Antibody mutations against a bacterial glutaredoxin

The target is a bacterial glutaredoxin, a small thiol-disulfide redox protein.

Target sequence: MPIVELYTSPFCGYCIVAKRLLVDRNLNYVEVDLSNEPNRRSEMLLRSGGSHTVPQIFINNKHVGGCNELRALDRSGELSKMIST

The binder is an antibody Fv, with VH and VL each numbered sequentially.

Starting design: VH: EVQLQESGPSLVKPSQTLSLTCSVTGDSSSSDLLSWIRKFPGNKLEYMGYISKYGNTNYHPSLKSRISITRDTSKNQHYLQLSSVTTEDTATYYCANKEHYYWGEGTLVTVSA VL: DIVLTQSPATLSVTPGDSVSLSCRASQSVLTVLHWYQQKSHESPRLLIKYASELVSGIPSRFSGSGSGTDFTLSINSVETEDFGMYFCQQLFDGHVTFGGGTKLEIK

Folding the sequences together gives this model.
């Protein structure tokens, strides 16, 4: 099972859609809610190569990007391949 | 399940500070993010802002200079203060949980001389 | 801010009619749109979450559809208890907004 991490904030539509996609695929994830841990925004920036927006998604420590990138991995079948390894 | 109840004065004079309390009961997650929302005469709803689980706030830009949301987690209470009120602040005020699935009953606050 | 435009403003129907209420967003909110009912002197009651998910305890005559910018709340065979105000809400962009509402009233 892959290790999935998301940086999120409240009332973030792309965050909500990304989390729902992961749940629909039976993927557990670790959520870093920046409203609860605002000091970890600098961590997100470093790991994402400077991206300021949420969500930022990492699978096995590799930066996937945001919600659209996760959805693209899902549509292409690449996310399924990551699950089944 | 979460139950929410707003309380405070129903009449406030212009230029004063409107102060309301939201009491939260039920699930222990009731200490989570809480939002304040108001409904003007004429049925217009306005999101006012939130306070997060650890006290970080986010306010609607139009209210940022006048609004303060605070909390006392030991009492499961959250507080709204809106300073320098005018008659345009007359509304029914609601608190709501993180997802806005549960809303309080609302309290009408009239701002009048 | 994302503007939500509800139409019609008022919808007059007879119990037993089937109706559709529209909510249009000024930009895509994907499926992050909720529908509420509010009767006089009551707090809002959540009916539909995420455009199409019926909330537990809400009658099955209510349904929701749409994504992106165009959303519909449908009531199949309106009952007398259904009259009141209906609001859509988006929680997409961190700056939560509501539609202006549709009043469902008896003809």
């Amino acid at each position: 099972m892959p290790i999935v991490e998301l940086y999120t904030s409240p009332f973030c539509g792309y965050c909500i859609v990304a989390k729902r996609l992961l749940v629909d695929r039976n993927l557990n994830y670790v959520e870093v809610d920046l409203s609860n841990e605002p000091n970890r925004r600098s961590e997100m920036l470093l790991r994402s190569g400077g991206s300021h927006t949420v969500p930022q998604i990492f699978i096995n420590n590799k930066h996937v990007g945001g919600c659209n990138e996760l959805r693209a991995l899902d549509r292409s079948g690449e996310l399924s391949k990551m699950i089944s390894t | 399940e979460v139950q929410l109840q707003e309380s405070g004065p129903s009449l406030v004079k212009p230029s004063q500070t409107l102060s309301l309390t939201c009491s939260v009961t039920g699930d222990s997650s009731s200490s989570d993010l809480l939002s304040w929302i108001r409904k003007f005469p004429g049925n217009k709803l306005e999101y006012m802002g939130y306070i997060s689980k650890y006290g970080n706030t986010n306010y609607h830009p139009s209210l940022k200079s006048r609004i303060s949301i605070t909390r006392d987690t030991s009492k499961n209470q959250h507080y709204l203060q809106l300073s320098s009120v005018t008659t345009e602040d007359t509304a029914t005020y609601y608190c709501a949980n993180k997802e806005h699935y549960y809303w309080g009953e609302g309290t009408l606050v009239t701002v009048s001389a | 801010d994302i503007v939500l435009t509800q139409s019609p403003a008022t919808l007059s129907v007879t119990p037993g009619d089937s109706v559709s209420l529209s909510c249009r967003a000024s930009q895509s909110v994907l499926t992050v749109l909720h529908w509420y009912q509010q009767k006089s002197h009551e707090s809002p009651r959540l009916l539909i979450k995420y455009a199409s998910e019926l909330v537990s305890g809400i009658p099955s005559r209510f349904s929701g559809s749409g994504s992106g910018t165009d959303f519909t709340l449908s009531i199949n065979s309106v009952e007398t208890e259904d009259f009141g105000m209906y609001f859509c809400q988006q929680l997409f962009d961190g700056h939560v907004t509501f539609g202006g509402g549709t009043k469902l009233e008896i003809k």

The site includes the target's loop residues Pro10 and Phe11, a helix carrying Gly13, Tyr14, Ile16, Val17 and Arg20, and a patch around Ser35, Asn36 and Pro38. All structures and binding outcomes here are computed, not measured. Each design is built on, and compared with, the best so far, called the reference. Binder residues are marked VH or VL; unmarked residues are the target's.

1. Q: What's the predicted binding outcome of VH Ser35Asp with VL Asp93Asn? A: A reduction. Both positions, in CDR-H1 and CDR-L3, only graze Phe11 before and after, so the contacts do not explain it. Placing a charge beside an aromatic ring may be costly, but the two mutations cannot be separated.

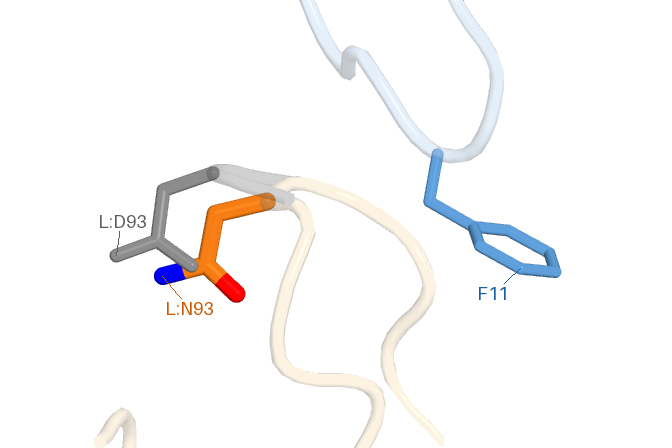
VL Asp93Asn near Phe11, with the old side chain gray, the new one orange and target residues blue. Here and below, any dashes link polar atoms that lie close in one sampled model; the text goes by what most predictions agree on, which may be fewer bonds.

2. Q: Weaker or stronger in the model: the binder with VH His100Ile and VL Val32His? A: Weaker. VH Ile100 in CDR-H3 rests against Phe11, as histidine does. VL His32 in CDR-L1 keeps valine's contact with Gly13 and adds a hydrogen bond to its backbone, but VL Tyr50 loses its packing on Arg20. An extra hydrogen bond does not guarantee a gain.

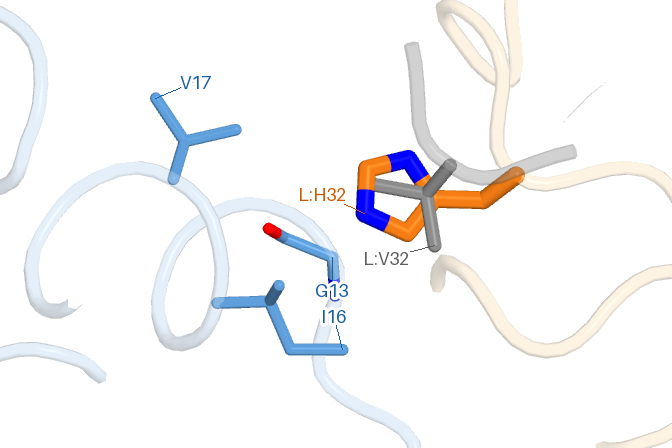
VL Val32His beside Gly13, Ile16 and Val17.

3. Q: Would VL Leu91Asn be expected to make this binder worse at binding the target or better? A: Much worse, with no reliable placement on the target. In the reference, this CDR-L3 leucine presses against Phe11. Asparagine is similar in size but polar, and a phenyl ring offers its amide little hydrogen bonding, so the position probably needs a hydrophobic side chain.

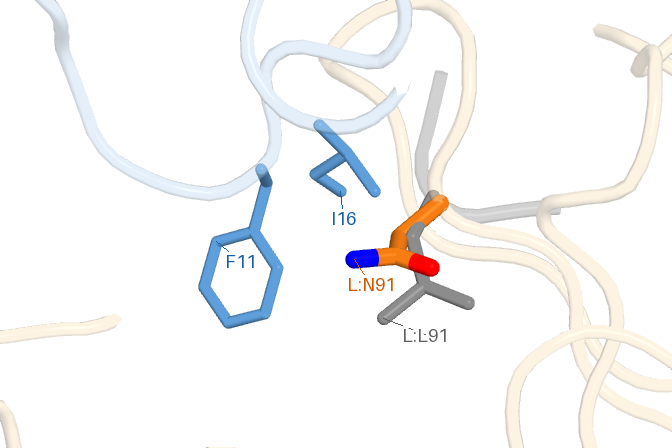
VL Leu91Asn with Phe11 and Ile16.

4. Q: What's the computed outcome of VH Leu33Trp, VH Tyr50Leu and VL Glu53Asp? A: A large reduction, and the binding arrangement becomes uncertain. In the reference, VH Leu33 touches Pro10, VH Tyr50 spans Pro10, Phe11 and Ser35, and VL Glu53 forms a salt bridge with Arg20. Added bulk, a lost ring or a shorter acid could each be responsible.

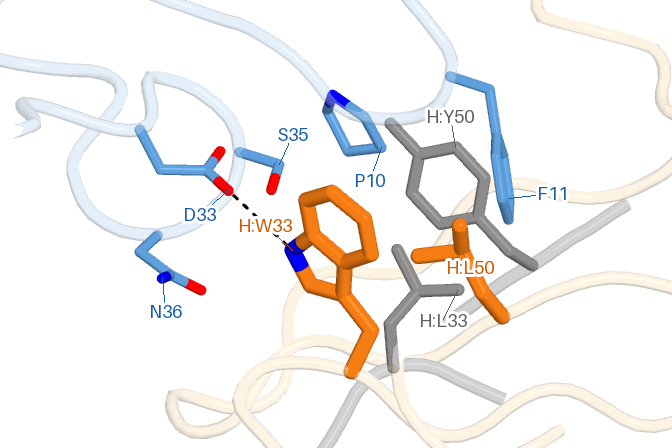
VH Leu33Trp and VH Tyr50Leu around Pro10, Phe11, Ser35 and Asn36.

5. Q: Weaker or stronger, by prediction: the binder with VL Gly94Tyr? A: Weaker. This CDR-L3 position makes a backbone-to-backbone hydrogen bond with Phe11 as either residue. The contacts leave the drop unexplained, though the bulky ring gains no new partner and may suit the loop poorly.

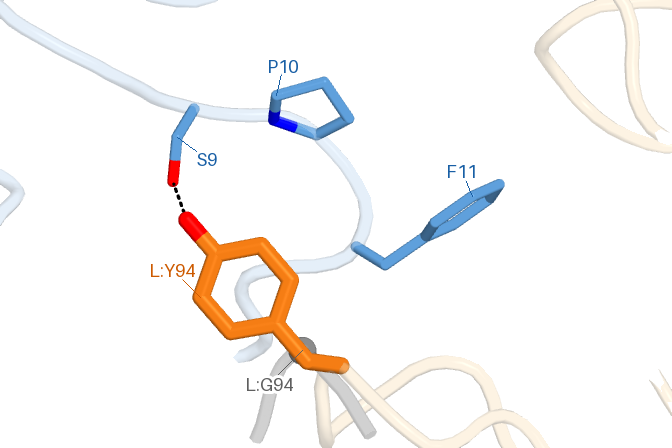
VL Gly94Tyr near Ser9, Pro10 and Phe11.

6. Q: Would VH Asn56Asp with VL Gly94His make modelled binding worse or better? A: Worse. VH Asn56 in CDR-H2 hydrogen-bonds to the Ser35 backbone and lies against Pro38, whereas aspartate, lacking the amide donor, only brushes Ser35. VL His94 keeps the backbone bond to Phe11. Either the new charge or the new ring could carry the cost.

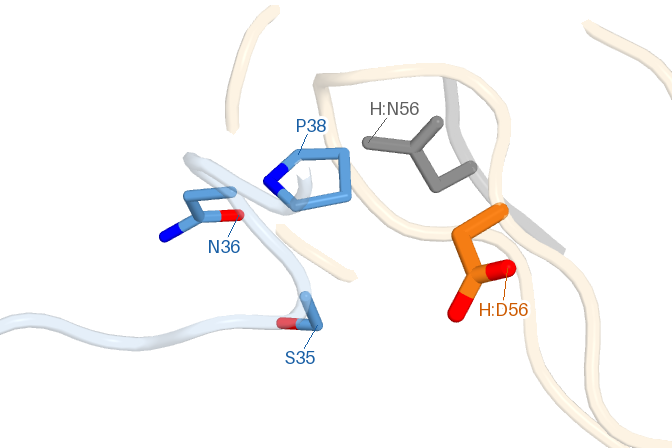
VH Asn56Asp beside Ser35, Asn36 and Pro38.

7. Q: What's the predicted outcome of VL Thr31Tyr? A: An improvement. Threonine at this CDR-L1 position has no lasting contact with the target. Tyrosine reaches the helix, lies against Val17 and Arg20, and hydrogen-bonds to Arg20. A ring with a polar tip plausibly suits a surface that is partly greasy and partly charged. This design becomes the reference.

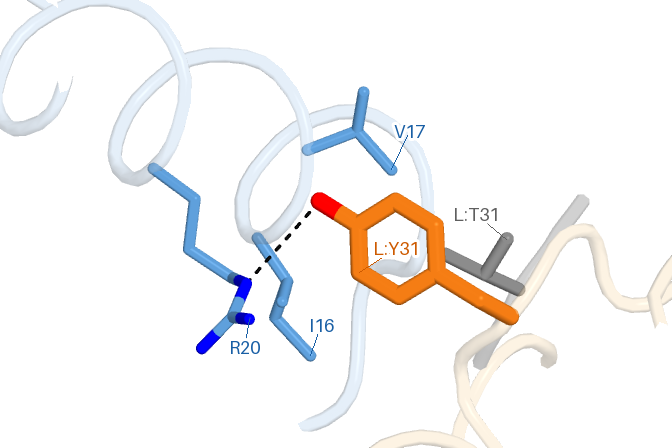
VL Thr31Tyr with Ile16, Val17 and Arg20.

8. Q: Weaker or stronger in the model: the binder with VH Tyr50Lys, VL Leu30Tyr and VL Val32Arg? A: Far weaker, with no dependable docked structure. In the reference, VH Tyr50 covers Pro10, Phe11 and Ser35, VL Leu30 meets Tyr14 and Val17, and VL Val32 meets Ile16. Two positive charges and a larger ring probably disrupt these mostly nonpolar contacts, though no single mutation can be blamed.

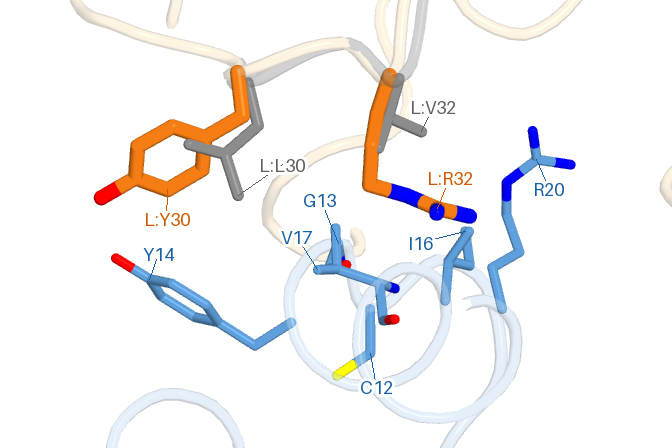
VL Val32Arg and VL Leu30Tyr, laid onto the earlier design's pose, near Gly13, Tyr14, Ile16, Val17 and Arg20.

9. Q: Would VH Leu33Ala, VH Tyr54Ile and VL Phe92Val be expected to make binding worse or better? A: Much worse. VH Ala33 gives up leucine's hold on Pro10 and Phe11, while VH Ile54 still touches Asn36. VL Val92 in CDR-L3 loses phenylalanine's packing and backbone bond at Gly13 and only skims Tyr14. Nearby, VL Leu91 gains a backbone bond to Gly13, VL Val32 trades Ile16 for Gly13, and VL Tyr31 loses its bond to Arg20. Shrinking two hydrophobic residues seems to unsettle the fit.

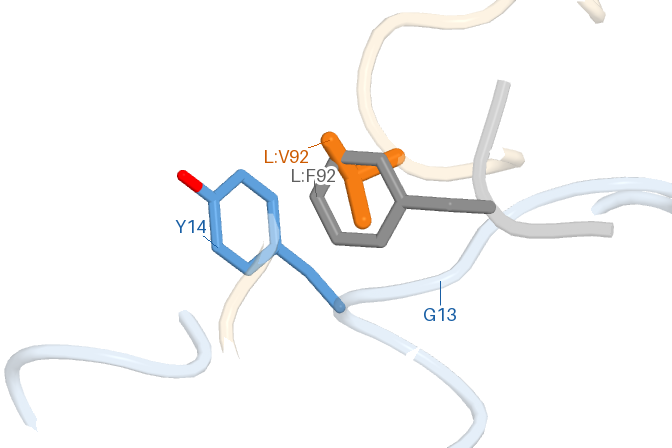
VL Phe92Val beside Gly13 and Tyr14.

10. Q: What's the computed outcome of VH Tyr54Ser, VL Ser52Thr and VL Gly94Leu? A: An improvement. Where VH Tyr54 merely leans on Asn36, serine keeps that contact and adds hydrogen bonds to the Ser35 and Asn36 backbones, while its own backbone bonds to Asn36. VH Ser52 also gains a bond to Asn36. VL position 52 stays off the target, and VL Leu94 retains the backbone bond to Phe11. The polar network is the likeliest cause, though it is not isolated. All three mutations enter the reference.

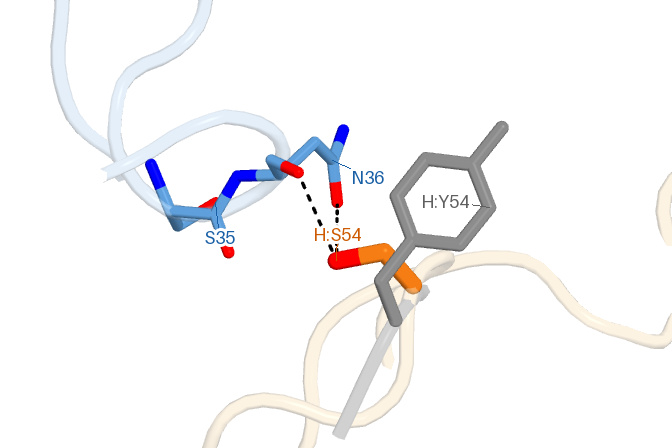
VH Tyr54Ser with Ser35 and Asn36.

11. Q: Weaker or stronger, by prediction: the binder with VL Leu30Gln and VL Phe92Val? A: Far weaker. VL Gln30 still meets Tyr14 and Val17, and VL Val92 keeps the contacts with Gly13 and Tyr14. But VL Leu91 and VL Val32 shift their contacts as in design 9, VL Tyr31 again loses its bond to Arg20, and VH Ser52 loses its bond to Asn36. The repetition points to the shared valine mutation.

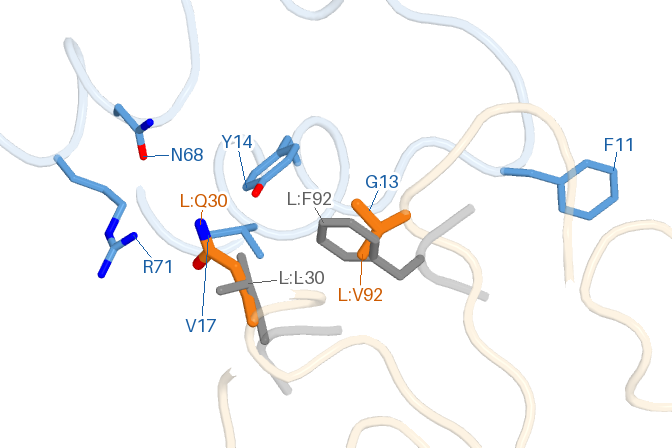
VL Phe92Val and VL Leu30Gln around Phe11, Gly13, Tyr14 and Val17.

12. Q: Would VH Asn56Val with VH Glu99Asn make modelled binding worse or better? A: Neither better nor worse. VH Val56 touches Ser35 and Pro38 without asparagine's hydrogen bond, and VH position 99 stays clear of the target. Two neighboring bonds to Asn36 and the VH Tyr50 contact with Ser35 also go. Nonpolar packing may compensate, but the reference stays.

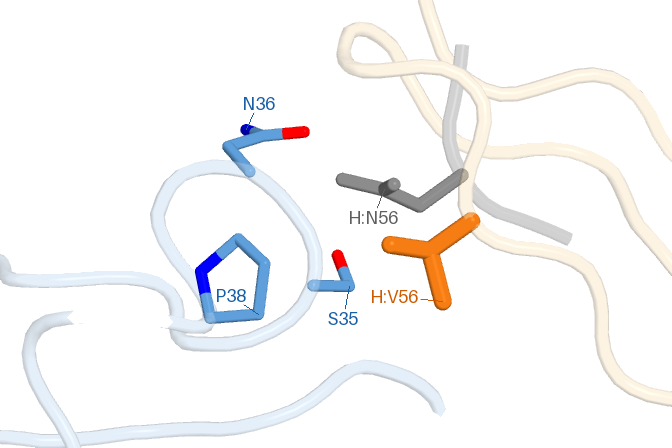
VH Asn56Val near Ser35, Asn36 and Pro38.

13. Q: What's the predicted outcome of VH Tyr101Phe? A: No meaningful shift. Neither ring at this CDR-H3 position makes steady contact with the target, so removing the hydroxyl presumably costs and gains little. The reference is unchanged.

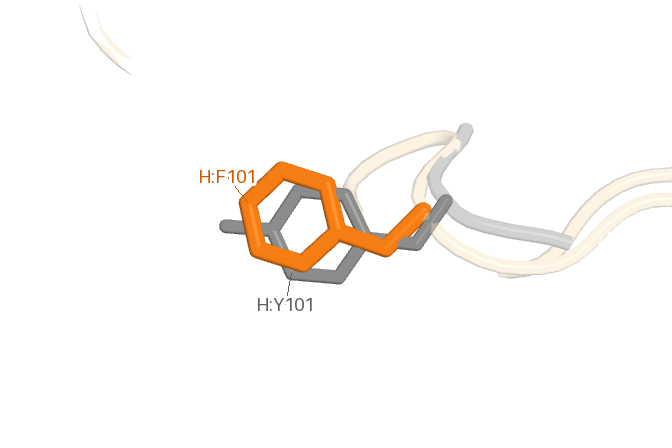
VH Tyr101Phe, with no target residue close enough to draw.

14. Q: Weaker or stronger in the model: the binder with VH Ser35Thr, VL Tyr50Arg and VL Phe92Leu? A: Far weaker. VH Thr35 meets Phe11 more fully than serine does. However, VL Arg50 in CDR-L2 replaces tyrosine's packing on Ile16 and Arg20 with a positive charge near Arg20, which should repel. VL Leu92 keeps its local contacts, yet the surrounding shifts and lost bonds of design 11 return, suggesting that the missing ring matters too.

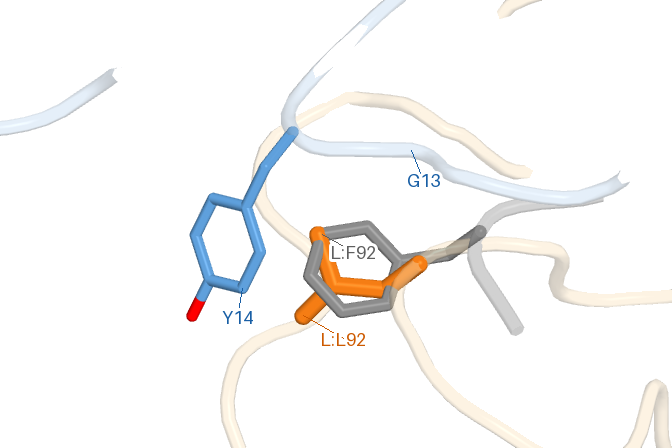
VL Phe92Leu beside Gly13 and Tyr14.

15. Q: Would VH Tyr101Phe with VL His95Pro be expected to make binding worse or better? A: Better. Neither position holds the target before or after, and the contacts do not explain the gain: VH Tyr47 leaves Phe11, VH Tyr50 leaves Ser35, and VL Leu94 loses its backbone bond to Phe11, though it packs on that residue. Since VH Tyr101Phe alone is neutral, proline is the likely contributor, perhaps by stiffening CDR-L3. Both mutations join the reference.

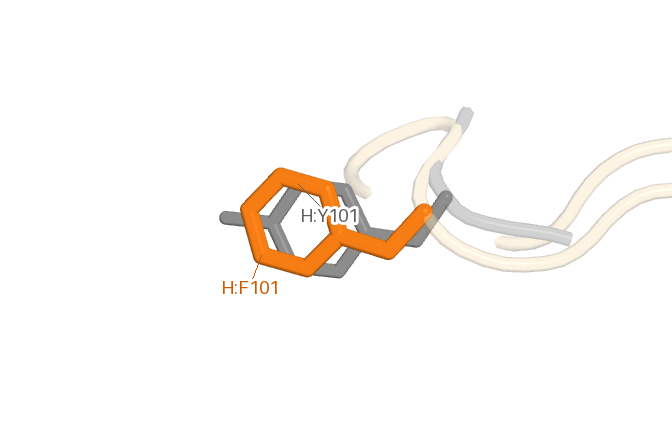
VH Tyr101Phe, with no target residue within drawing range.

16. Q: What's the computed outcome of VH Leu33Trp, VL Tyr31Ile and VL Phe92Tyr? A: A large reduction, without a trustworthy pose. In the reference, these positions hold Pro10 and Phe11, Val17 and Arg20, and Gly13 and Tyr14, respectively. Isoleucine cannot supply tyrosine's side-chain hydrogen bond, and tryptophan or the added hydroxyl may crowd the interface. Their shares of the loss are unknown.

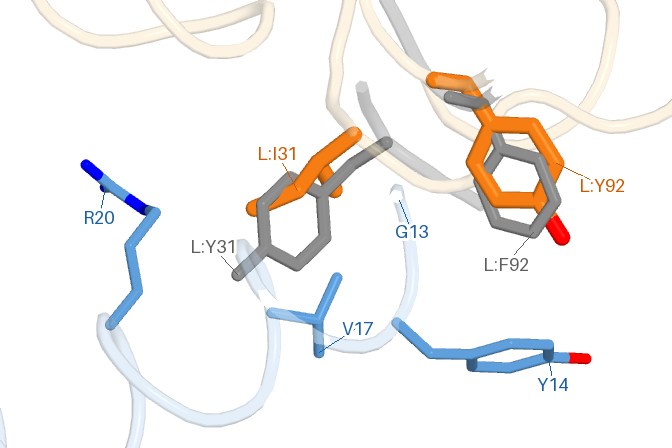
VL Phe92Tyr and VL Tyr31Ile near Gly13, Tyr14, Val17 and Arg20.

17. Q: Weaker or stronger, by prediction: the binder with VH Ser52Thr and VH His100Leu? A: Weaker. VH Ser52 hydrogen-bonds to Asn36 and the Ser35 backbone, while threonine hardly reaches either. VH Lys53 and VH Ser54 each lose a bond to Asn36 as well. VH Leu100 keeps histidine's contact with Phe11, and VH Tyr47 regains its own. The extra methyl may disturb the polar network, although the leucine could also contribute.

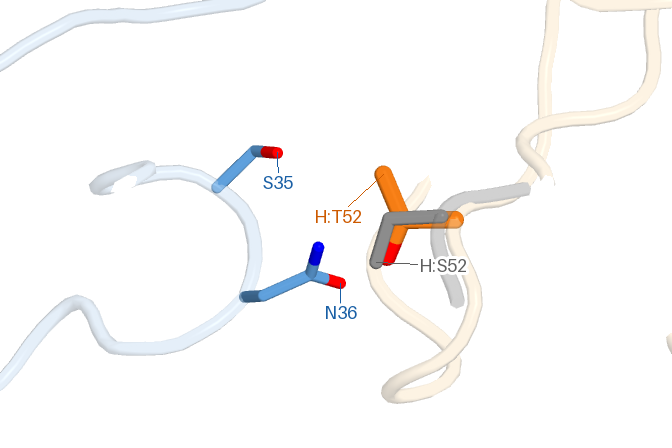
VH Ser52Thr with Ser35 and Asn36.

The best overall is design 15, which has a confidently modelled interface and is predicted to bind far better than the start. It carries VH Tyr54Ser and Tyr101Phe, plus VL Thr31Tyr, Ser52Thr, Gly94Leu and His95Pro.

Final design: VH: EVQLQESGPSLVKPSQTLSLTCSVTGDSSSSDLLSWIRKFPGNKLEYMGYISKSGNTNYHPSLKSRISITRDTSKNQHYLQLSSVTTEDTATYYCANKEHFYWGEGTLVTVSA VL: DIVLTQSPATLSVTPGDSVSLSCRASQSVLYVLHWYQQKSHESPRLLIKYATELVSGIPSRFSGSGSGTDFTLSINSVETEDFGMYFCQQLFDLPVTFGGGTKLEIK

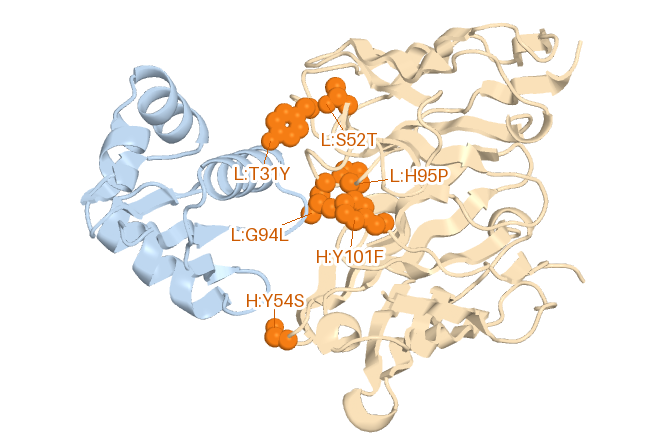
The final complex, with the target pale blue, the binder pale orange and side chains that differ from the start as orange spheres.

So what does this target want? Around Pro10 and Phe11, the predictions favor a largely hydrophobic, aromatic cradle: VH Leu33, Tyr50 and His100 with VL Leu91, Leu94 and Val96, and VL Pro95 in support. Along the helix, they favor VL Phe92 over Gly13 and Tyr14, flanked by aliphatic VL Leu30 and Val32. Arg20 is best met by VL Tyr31 and Tyr50 and the acid of VL Glu53. Ser35 and Asn36 suit small hydrogen-bonding residues, especially VH Ser52 and Ser54, while VH position 56 appears to tolerate valine.

The predictions argue most directly against asparagine at VL position 91 and tyrosine at VL position 94. With less certainty, because these mutations come in groups, they also disfavor replacing VL Phe92 or VH Tyr50, resizing VH Leu33, adding charge to the nonpolar contacts, and placing a positive charge beside Arg20.